Researcher: An arginine juts from a helix at this site on human NLRP10, the target for our nanobody.

Target sequence: SLVVLQGSAGTGKTTLARKMVLDWATGTLYPGRFDYVFYVSCKEVVLLLESKLEQLLFWCCGDNQAPVTEILRQPERLLFILDGFDELQRPFEEKLKKRGLSPKESLLHLLIRRHTLPTCSLLITTRPLALRNLEPLLKQARHVHILGFSEEERARYFSSYFTDEKQADRAFDIVQKNDILYKACQVPGICWVVCSWLQGQMERGKVVLETPRNSTDIFMAYVSTFLPPDDDGGCSELSRHRVLRSLCSLAAEGIQHQRFLFEEAELRKHNLDGPRLAAFLSSNDYQLGLAIKKFYSFRHISFQDFFHAMSYLVKEDQ

Starting binder: EVQLVESGGGLVQPGGSLRLSCAASGFTFSHYAMAWYRQAPGKGRELVAGITSEGYTSYADSVKGRFTISRDNAKNTLYLQMNSLRPEDTAVYYCAAQRSAFYTWGTPDYWGQGTLVTVSS

Folding the sequences together gives this model.
């Protein structure tokens, strides 16, 4: 079967997908149903050296000795989770063109169109905006919407996020008194941003902040809390603004070229120190042949979208 | 060189508690899913609990409610708090790491040497 799991940025699609793999491995999800579950990050597919099914399986298993013949013997007992279809990178398509292949011949498109392994199960996660590109590939798909946190789930999230029950109560009280903030926390990614922001404020000894009026204000509150501040007295507003402009520039260049993974050299091109900006950028090591290479991404696609949108305002201030 | 070193095993009476630790080095700990497996005498290894790089947890039915997996990315350490221990929990417990983005669960990239937990009266 084929299921399309859709939801706005930050609704927990990737987290759910990764938890599903773990739950399957422990026997609590789909017991006896699948012999193998493969997680495929669409933003990372560009890193594959080849676009053949065998290579995808080696990549997913982390082992060039994976029993490909055994795995493919019963394709109906396989589940592929294709996470983040909206994050499929343009350089991947350019790589295909250099090999004389069209996007229709890519492994992912052949899987989705049921031309390769037509009896396997597929779960595809995506943002709704990418459905225009996905729907023409689908034949018989069940669509599922992630709506976000219920009111009870939001309360539980705050209780689990803060180690101190009093901090959790104070943080949740602030959020409940701001209808915009409370509604925004229905989105798990935003809920995390808000909790992180409030925790950062409490750790710095700061008191109740001005009320965010929209999602932009929420992200700006986070930025103001975690972008290297004037704490050391040597960092000026100009220095913080330079780092902010660099993040906006990286995000804008990424969106313009439909890129979501960045090499360390690209960060240096934008004068960004990835390790010092862990609040905004995460890194992963990837095996590329015999080499291990580090790539950076924004902690969430919502940050890349936010900084991209912000880049138009920064350019106007030139 | 990758190393996973378990500690905290020992002899405990039924109903007792133990806390296992796994110190990791040689890889970027925060980017890996981590798990505890166990192997009772004469049996195969079974997955006991797992935790994703984002902190989501999952447990085998046999330990749900009694065991708690956790991780401290600042210390590169994985933990398993085992409460209400039973004789059937007697096994060698192994720490395992697997790349969260690319691996089928149950095929770890790295294994520890194991620590023995014995639950007997």
């Amino acid at each position: 079967s084929l299921v399309v799991l859709q939801g706005s940025a930050g609704t927990g699609k990737t987290t759910l997908a990764r938890k599903m793999v773990l739950d399957w491995a422990t026997g609590t999800l789909y017991p006896g149903r699948f012999d193998y579950v493969f997680y495929v990050s669409c933003k990372e597919v560009v890193l594959l050296l080849e676009s053949k099914l065998e290579q995808l399986l080696f990549w997913c298993c982390g082992d060039n000795q994976a029993p490909v013949t055994e795995i493919l013997r019963q394709p109906e007992r396989l589940l592929f989770i294709l996470d983040g279809f909206d994050e499929l990178q343009r350089p991947f398509e350019e790589k295909l063109k250099k090999r004389g292949l069209s996007p229709k011949e890519s492994l992912l498109h052949l899987l989705i169109r049921r031309h390769t392994l037509p009896t396997c199960s597929l779960l595809i996660t995506t943002r709704p905006l990418a459905l225009r590109n996905l729907e023409p590939l689908l034949k018989q798909a069940r669509h599922v919407h992630i709506l976000g946190f219920s009111e009870e789930e939001r309360a539980r999230y705050f209780s689990s996020y803060f180690t101190d029950e009093k901090q959790a109560d104070r943080a949740f009280d602030i959020v409940q008194k701001n209808d915009i903030l409370y509604k925004a926390c229905q989105v798990p990614g935003i809920c995390w941003v808000v909790c992180s922001w409030l925790q950062g404020q409490m750790e710095r000894g700061k008191v109740v902040l001005e009320t965010p009026r929209n999602s932009t204000d929420i992200f700006m509150a986070y930025v103001s809390t975690f972008l290297p501040p004037d704490d050391d007295g040597g960092c000026s507003e100009l220095s913080r603004h330079r780092v902010l402009r660099s993040l906006c520039s990286l995000a804008a260049e990424g969106i313009q070229h439909q890129r979501f993974l960045f090499e360390e050299a690209e960060l240096r091109k934008h004068n960004l120190d990835g390790p010092r900006l862990a609040a905004f950028l995460s890194s992963n090591d990837y095996q590329l042949g015999l080499a291990i290479k580090k790539f950076y991404s924004f902690r969430h696609i919502s940050f890349q979208d936010f900084f991209h949108a912000m880049s138009y305002l920064v350019k106007e201030d030139q | 060189e990758v190393q996973l070193v378990e500690s905290g095993g020992g002899l405990v009476q039924p109903g007792g508690s133990l806390r296992l630790s796994c110190a990791a080095s040689g890889f970027t700990f925060s980017h890996y899913a981590m798990a505890w497996y166990r192997q009772a005498p004469g049996k195969g290894r079974e997955l006991v609990a797992g935790i994703t790089s984002e902190g989501y947890t999952s447990y085998a039915d046999s330990v749900k409610g009694r065991f708690t997996i956790s991780r401290d990315n600042a210390k590169n350490t994985l933990y398993l708090q085992m409460n209400s221990l039973r004789p059937e929990d007697t096994a060698v417990y192994y720490c395992a790491a697997q790349r969260s983005a690319f691996y089928t669960w149950g095929t770890p990239d790295y294994w520890g040497q194991g620590t023995l937990v014995t639950v007997s009266s």

Modeller: Every structure and binding effect here is computed, not measured. Residues are numbered sequentially along each chain.

Researcher: What does binder Ser100 to Glu do in the CDR3 loop, starting without a reliable pose?

Modeller: The predicted effect is strongly positive, making this the working design. Glu100 lies against target Arg18, forming a salt bridge and a backbone hydrogen bond. Pairing opposite charges probably anchors the loop.

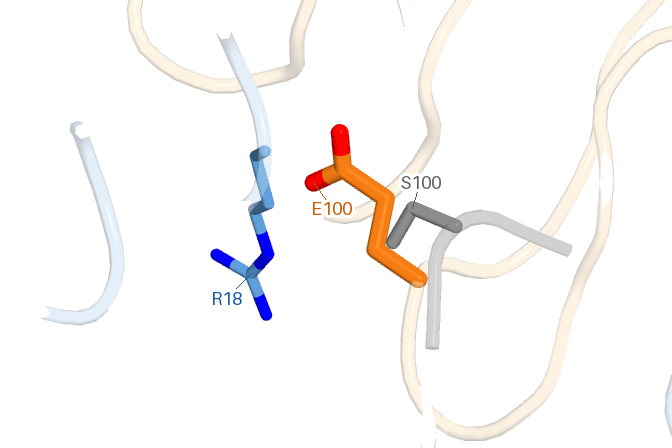
Ser100 to Glu beside target Arg18, with the old side chain gray, the new orange and the target blue. These views use one predicted model apiece and draw its polar contacts as dashes; only those that persist from model to model count as bonds in the text.

Researcher: What about Gln98 to Leu, Glu100 to Ser and Ala101 to Gly? Gln98 lacks a steady partner, Glu100 holds target Arg18, and Ala101 pairs backbones with target Ser41.

Modeller: Strongly negative, with no reliable pose predicted. Losing the salt bridge may contribute, but no substitution is isolated.

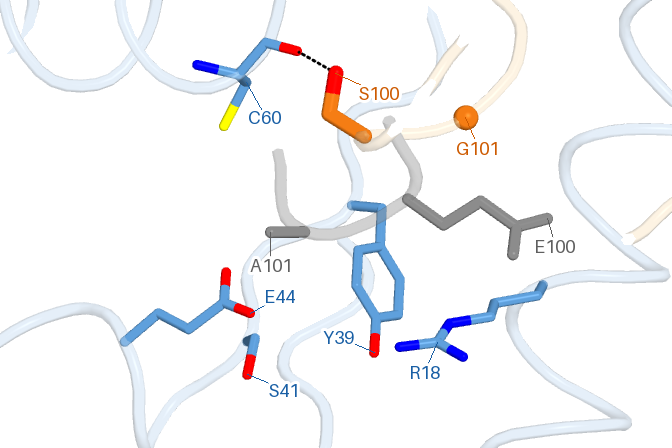
Glu100 to Ser and Ala101 to Gly near target Arg18 and Ser41.

Researcher: Suppose Glu100 to Ser and Ala101 to Gly instead accompany Ala33 to Val, at a CDR1 position without steady contacts?

Modeller: Again the predicted effect is strongly negative. The pose becomes uncertain, casting suspicion on the shared pair.

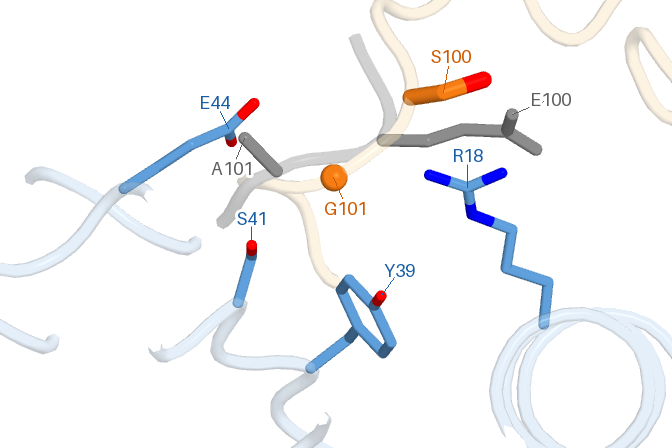
Ala101 to Gly and Glu100 to Ser near target Arg18, Tyr39 and Ser41.

Researcher: And that pair with Ala33 to Trp?

Modeller: The prediction is strongly negative here too. A larger side chain recovers no dependable pose, and the working design stands.

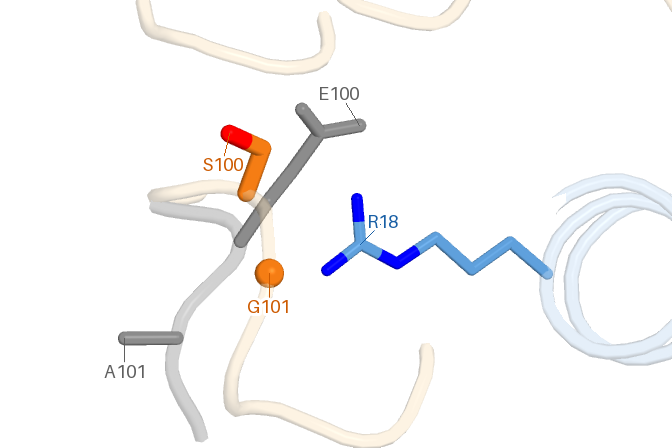
Ala101 to Gly and Glu100 to Ser near target Arg18, with the old binder overlaid on the new pose.

Researcher: How about Ile51 to Leu and Glu54 to Ser in CDR2, with Ala101 to Leu? Ile51 grazes target Leu22, Glu54 hydrogen-bonds to target Thr15, and Ala101 to target Ser41.

Modeller: This mutant's predicted effect is negative. Leu101 keeps the backbone bond and meets target Glu44, Asn284 and Tyr286, but Ser54 only brushes Thr15. Binder Glu100 loses its backbone bond to Arg18, and binder Phe102 leaves target Leu48. Leucine's bulk may shift the loop.

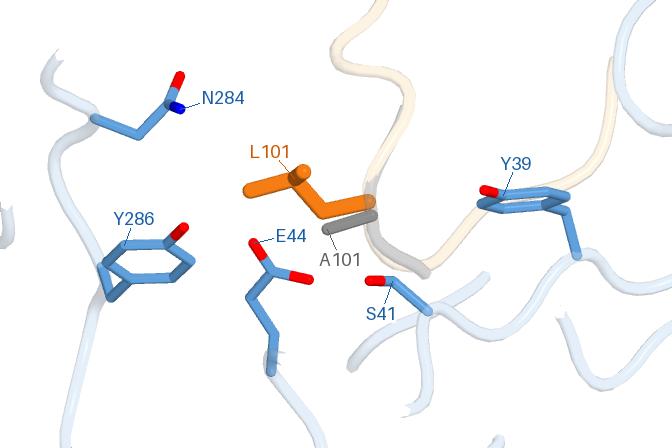
Ala101 to Leu among target Ser41, Glu44, Asn284 and Tyr286.

Researcher: Take Ala101 to Gly, Thr107 to Tyr and Asp109 to Arg, all in CDR3. Ala101 has its backbone bond, Thr107 touches target Cys61, and Asp109 has no regular partner.

Modeller: The predicted effect is slightly positive, and all three carry forward. Gly101 keeps the bond, Tyr107 spreads across target Tyr36, Cys61 and Pro67, and Arg109 forms a salt bridge with target Asp63. The broader ring or the reversed charge could be helping.

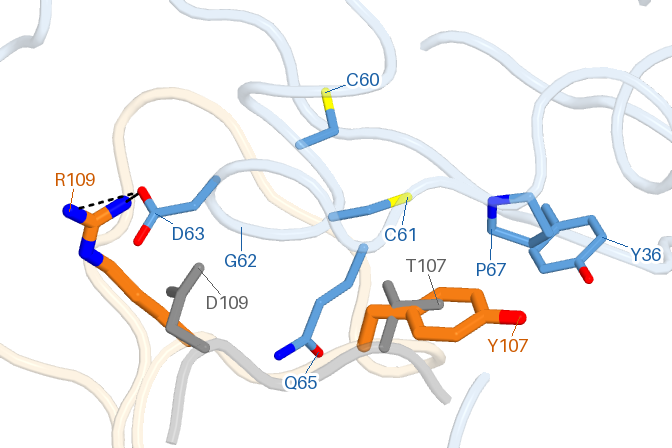
Thr107 to Tyr and Asp109 to Arg near target Tyr36, Cys61, Asp63 and Pro67.

Researcher: What of His31 to Glu in CDR1, with Glu100 to Ser? The old residues contact target Ser282 and Arg18, respectively.

Modeller: The prediction is essentially unchanged, so neither is kept. Glu31 still touches Ser282. Ser100 only grazes Arg18, but binder Glu54 trades its Thr15 bond for a salt bridge with that arginine, possibly compensating.

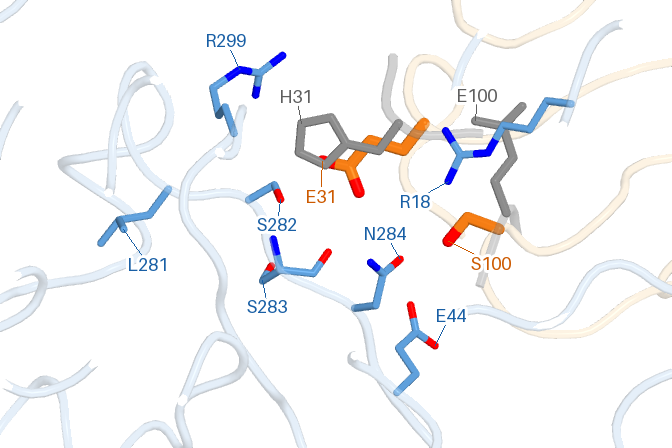
His31 to Glu and Glu100 to Ser near target Ser282 and Arg18.

Researcher: And Ser53 to Tyr in CDR2, with Tyr110 to His in CDR3? Ser53 brushes target Arg18, while Tyr110 touches nothing consistently.

Modeller: Their predicted effect is negative. Tyr53 merely skims target Arg18 and Asn284, and His110 stays unengaged. CDR1 gains hydrogen bonds, but binder Glu54 loses its Thr15 bond and binder Ser58 its packing against target Thr26. The ring may displace CDR2, though His110 could also matter.

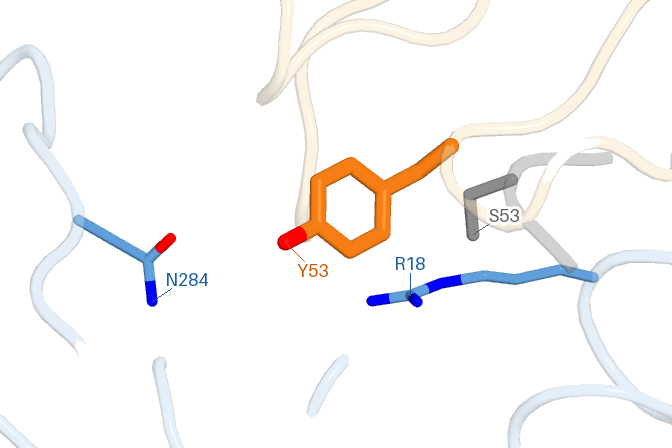
Ser53 to Tyr beside target Arg18 and Asn284.

Researcher: What happens with Ala33 to Ser and, in CDR3, Gly106 to Asn? Neither old residue has a lasting contact.

Modeller: The predicted effect is neutral, and the working design stays. Ser33 remains unengaged, while Asn106 rests against target Trp24 and Tyr36 and hydrogen-bonds to the target's Asp35 backbone. The contacts don't explain the lack of gain.

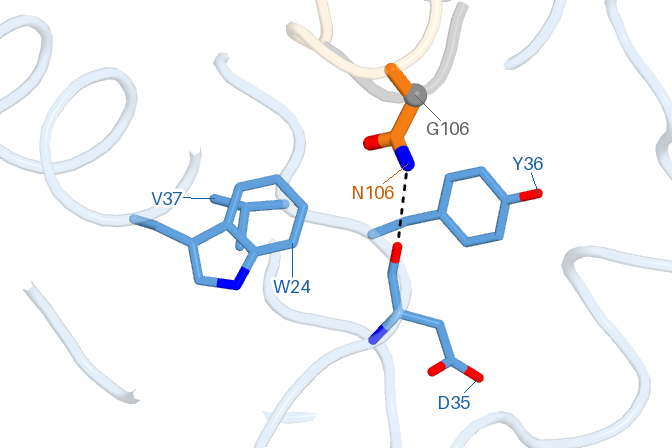
Gly106 to Asn near target Trp24, Asp35 and Tyr36.

Researcher: Suppose Glu100 to Ser, at target Arg18, comes with Tyr110 to His, which has no partner?

Modeller: That prediction comes out negative. Ser100 hydrogen-bonds to target Glu44, and His110 still contacts nothing steadily. Binder Thr52 and Ser53 reach Arg18, but no replacement salt bridge appears, which may explain the decline. His110 again cannot be excluded.

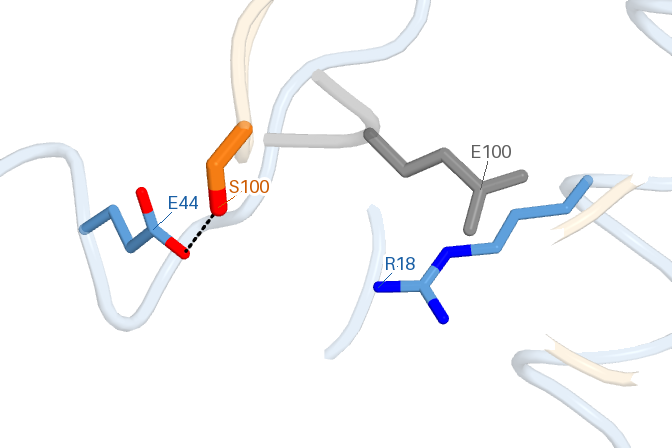
Glu100 to Ser near target Arg18 and Glu44.

Researcher: Consider Ser30 to Asp, His31 to Asn, Glu54 to Gly, Gly106 to Asn and Tyr107 to Phe. On the target, Arg299 grazes Ser30, Ser282 touches His31, Thr15 bonds to Glu54, and Tyr36, Cys61 and Pro67 meet Tyr107. Gly106 is free.

Modeller: A slightly positive predicted effect makes this the working design. Asn31 and Asn106 hydrogen-bond to the target backbone at Ser283 and Asp35, respectively, perhaps offsetting the contacts lost at Asp30 and Gly54. Phe107 retains tyrosine's packing, suggesting the hydroxyl is dispensable. No single substitution can take the credit.

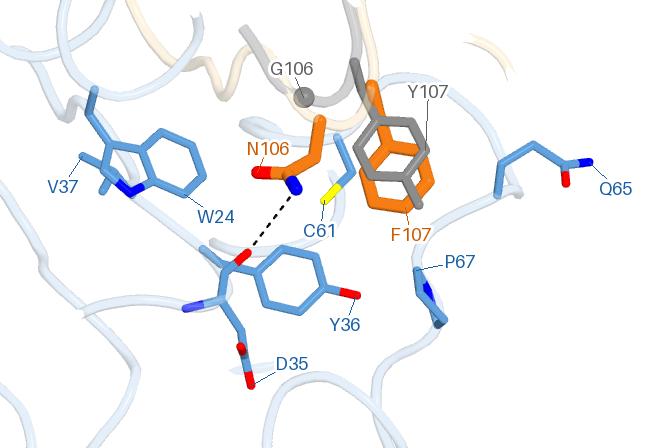
Tyr107 to Phe and Gly106 to Asn near target Trp24, Asp35, Tyr36, Cys61 and Pro67.

Researcher: What about Phe107 to Ile alone, on that same target patch?

Modeller: Little changes in the prediction, and Phe107 stays. Isoleucine loses target Tyr36 but keeps Cys61 and Pro67, so nonpolar packing without a ring seems sufficient.

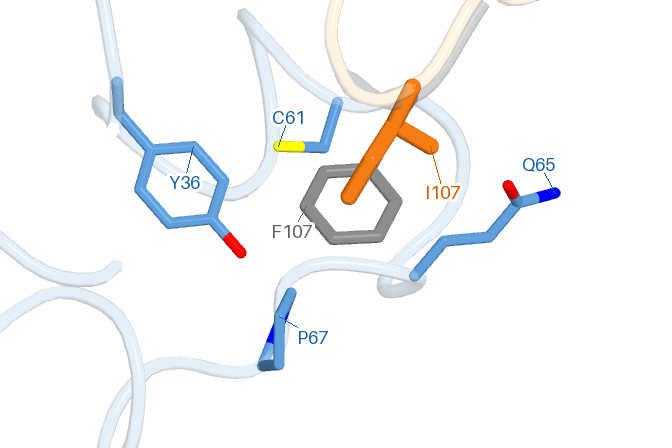
Phe107 to Ile beside target Tyr36, Cys61 and Pro67.

Researcher: And Tyr59 to His in CDR2, with Asn106 to Asp? Tyr59 skims target Thr26 and Thr28; Asn106 contacts target Trp24, Asp35 and Tyr36.

Modeller: The predicted effect is neutral, so neither carries forward. His59 remains peripheral, and Asp106 keeps only Tyr36. Binder Phe107 gains a backbone bond with target Gly62, which may balance the losses.

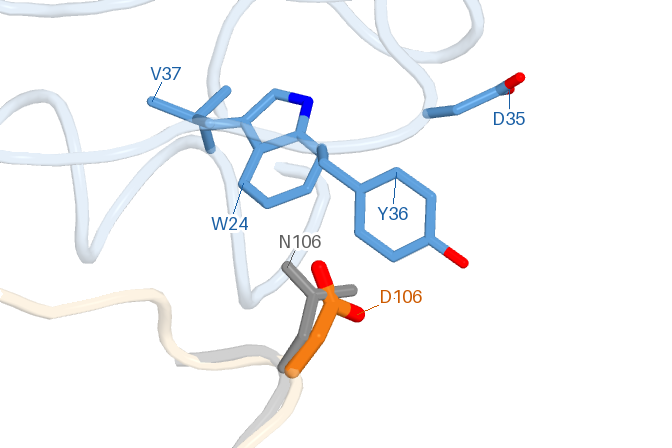
Asn106 to Asp near target Trp24, Asp35 and Tyr36.

Researcher: How do Phe27 to Arg in CDR1 and Tyr56 to Ser in CDR2 fare? Phe27 lacks steady contacts; Tyr56 lies against target Lys19 and Asp23, hydrogen-bonding to the latter.

Modeller: They leave the prediction about level and are not kept. Arg27 grazes target Asp285, and Ser56 retains only Lys19. Binder Thr57 and Ser58 add contacts with Lys19 and Asp23, plausibly covering for the missing ring.

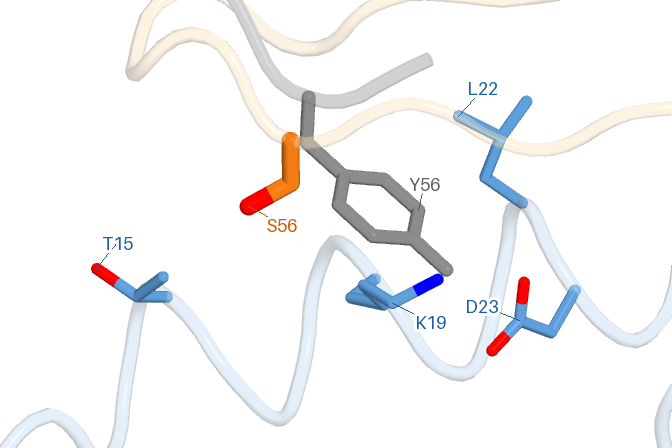
Tyr56 to Ser near target Lys19 and Asp23.

Researcher: Which design is best overall?

Modeller: The mutant carrying Asp30, Asn31, Gly54, Glu100, Gly101, Asn106, Phe107 and Arg109, whose predicted effect relative to the start is strongly positive.

Its sequence: EVQLVESGGGLVQPGGSLRLSCAASGFTFDNYAMAWYRQAPGKGRELVAGITSGGYTSYADSVKGRFTISRDNAKNTLYLQMNSLRPEDTAVYYCAAQREGFYTWNFPRYWGQGTLVTVSS

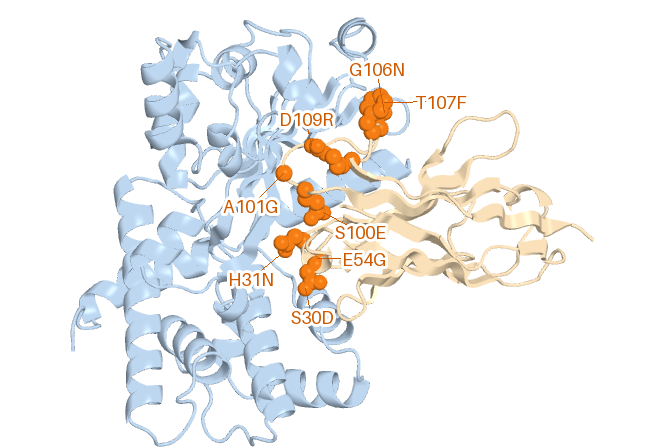
The whole complex, target pale blue and binder pale orange, with side chains that differ from the start as orange spheres.

Researcher: What does this target want from a binder?

Modeller: The predictions favor an acidic partner for target Arg18, supplied by Glu100, and a CDR3 that pairs backbones with target Ser41 and Tyr39 through Gly101 and Tyr103. Aromatic residues supply much of the packing: binder Phe102 nestles among target Val45, Leu48, Leu56 and Trp59, while binder Trp105 covers target Val21, Leu22 and Ala25. Neither is varied, so their importance is inferred from contacts.

They also favor a sizeable hydrophobic side chain at binder position 107, aromatic or not, and probably a small one at 101. They argue against leaving Arg18 without an acid and, less certainly because these come with other substitutions, against bulk at binder positions 53 or 101 and histidine at 110.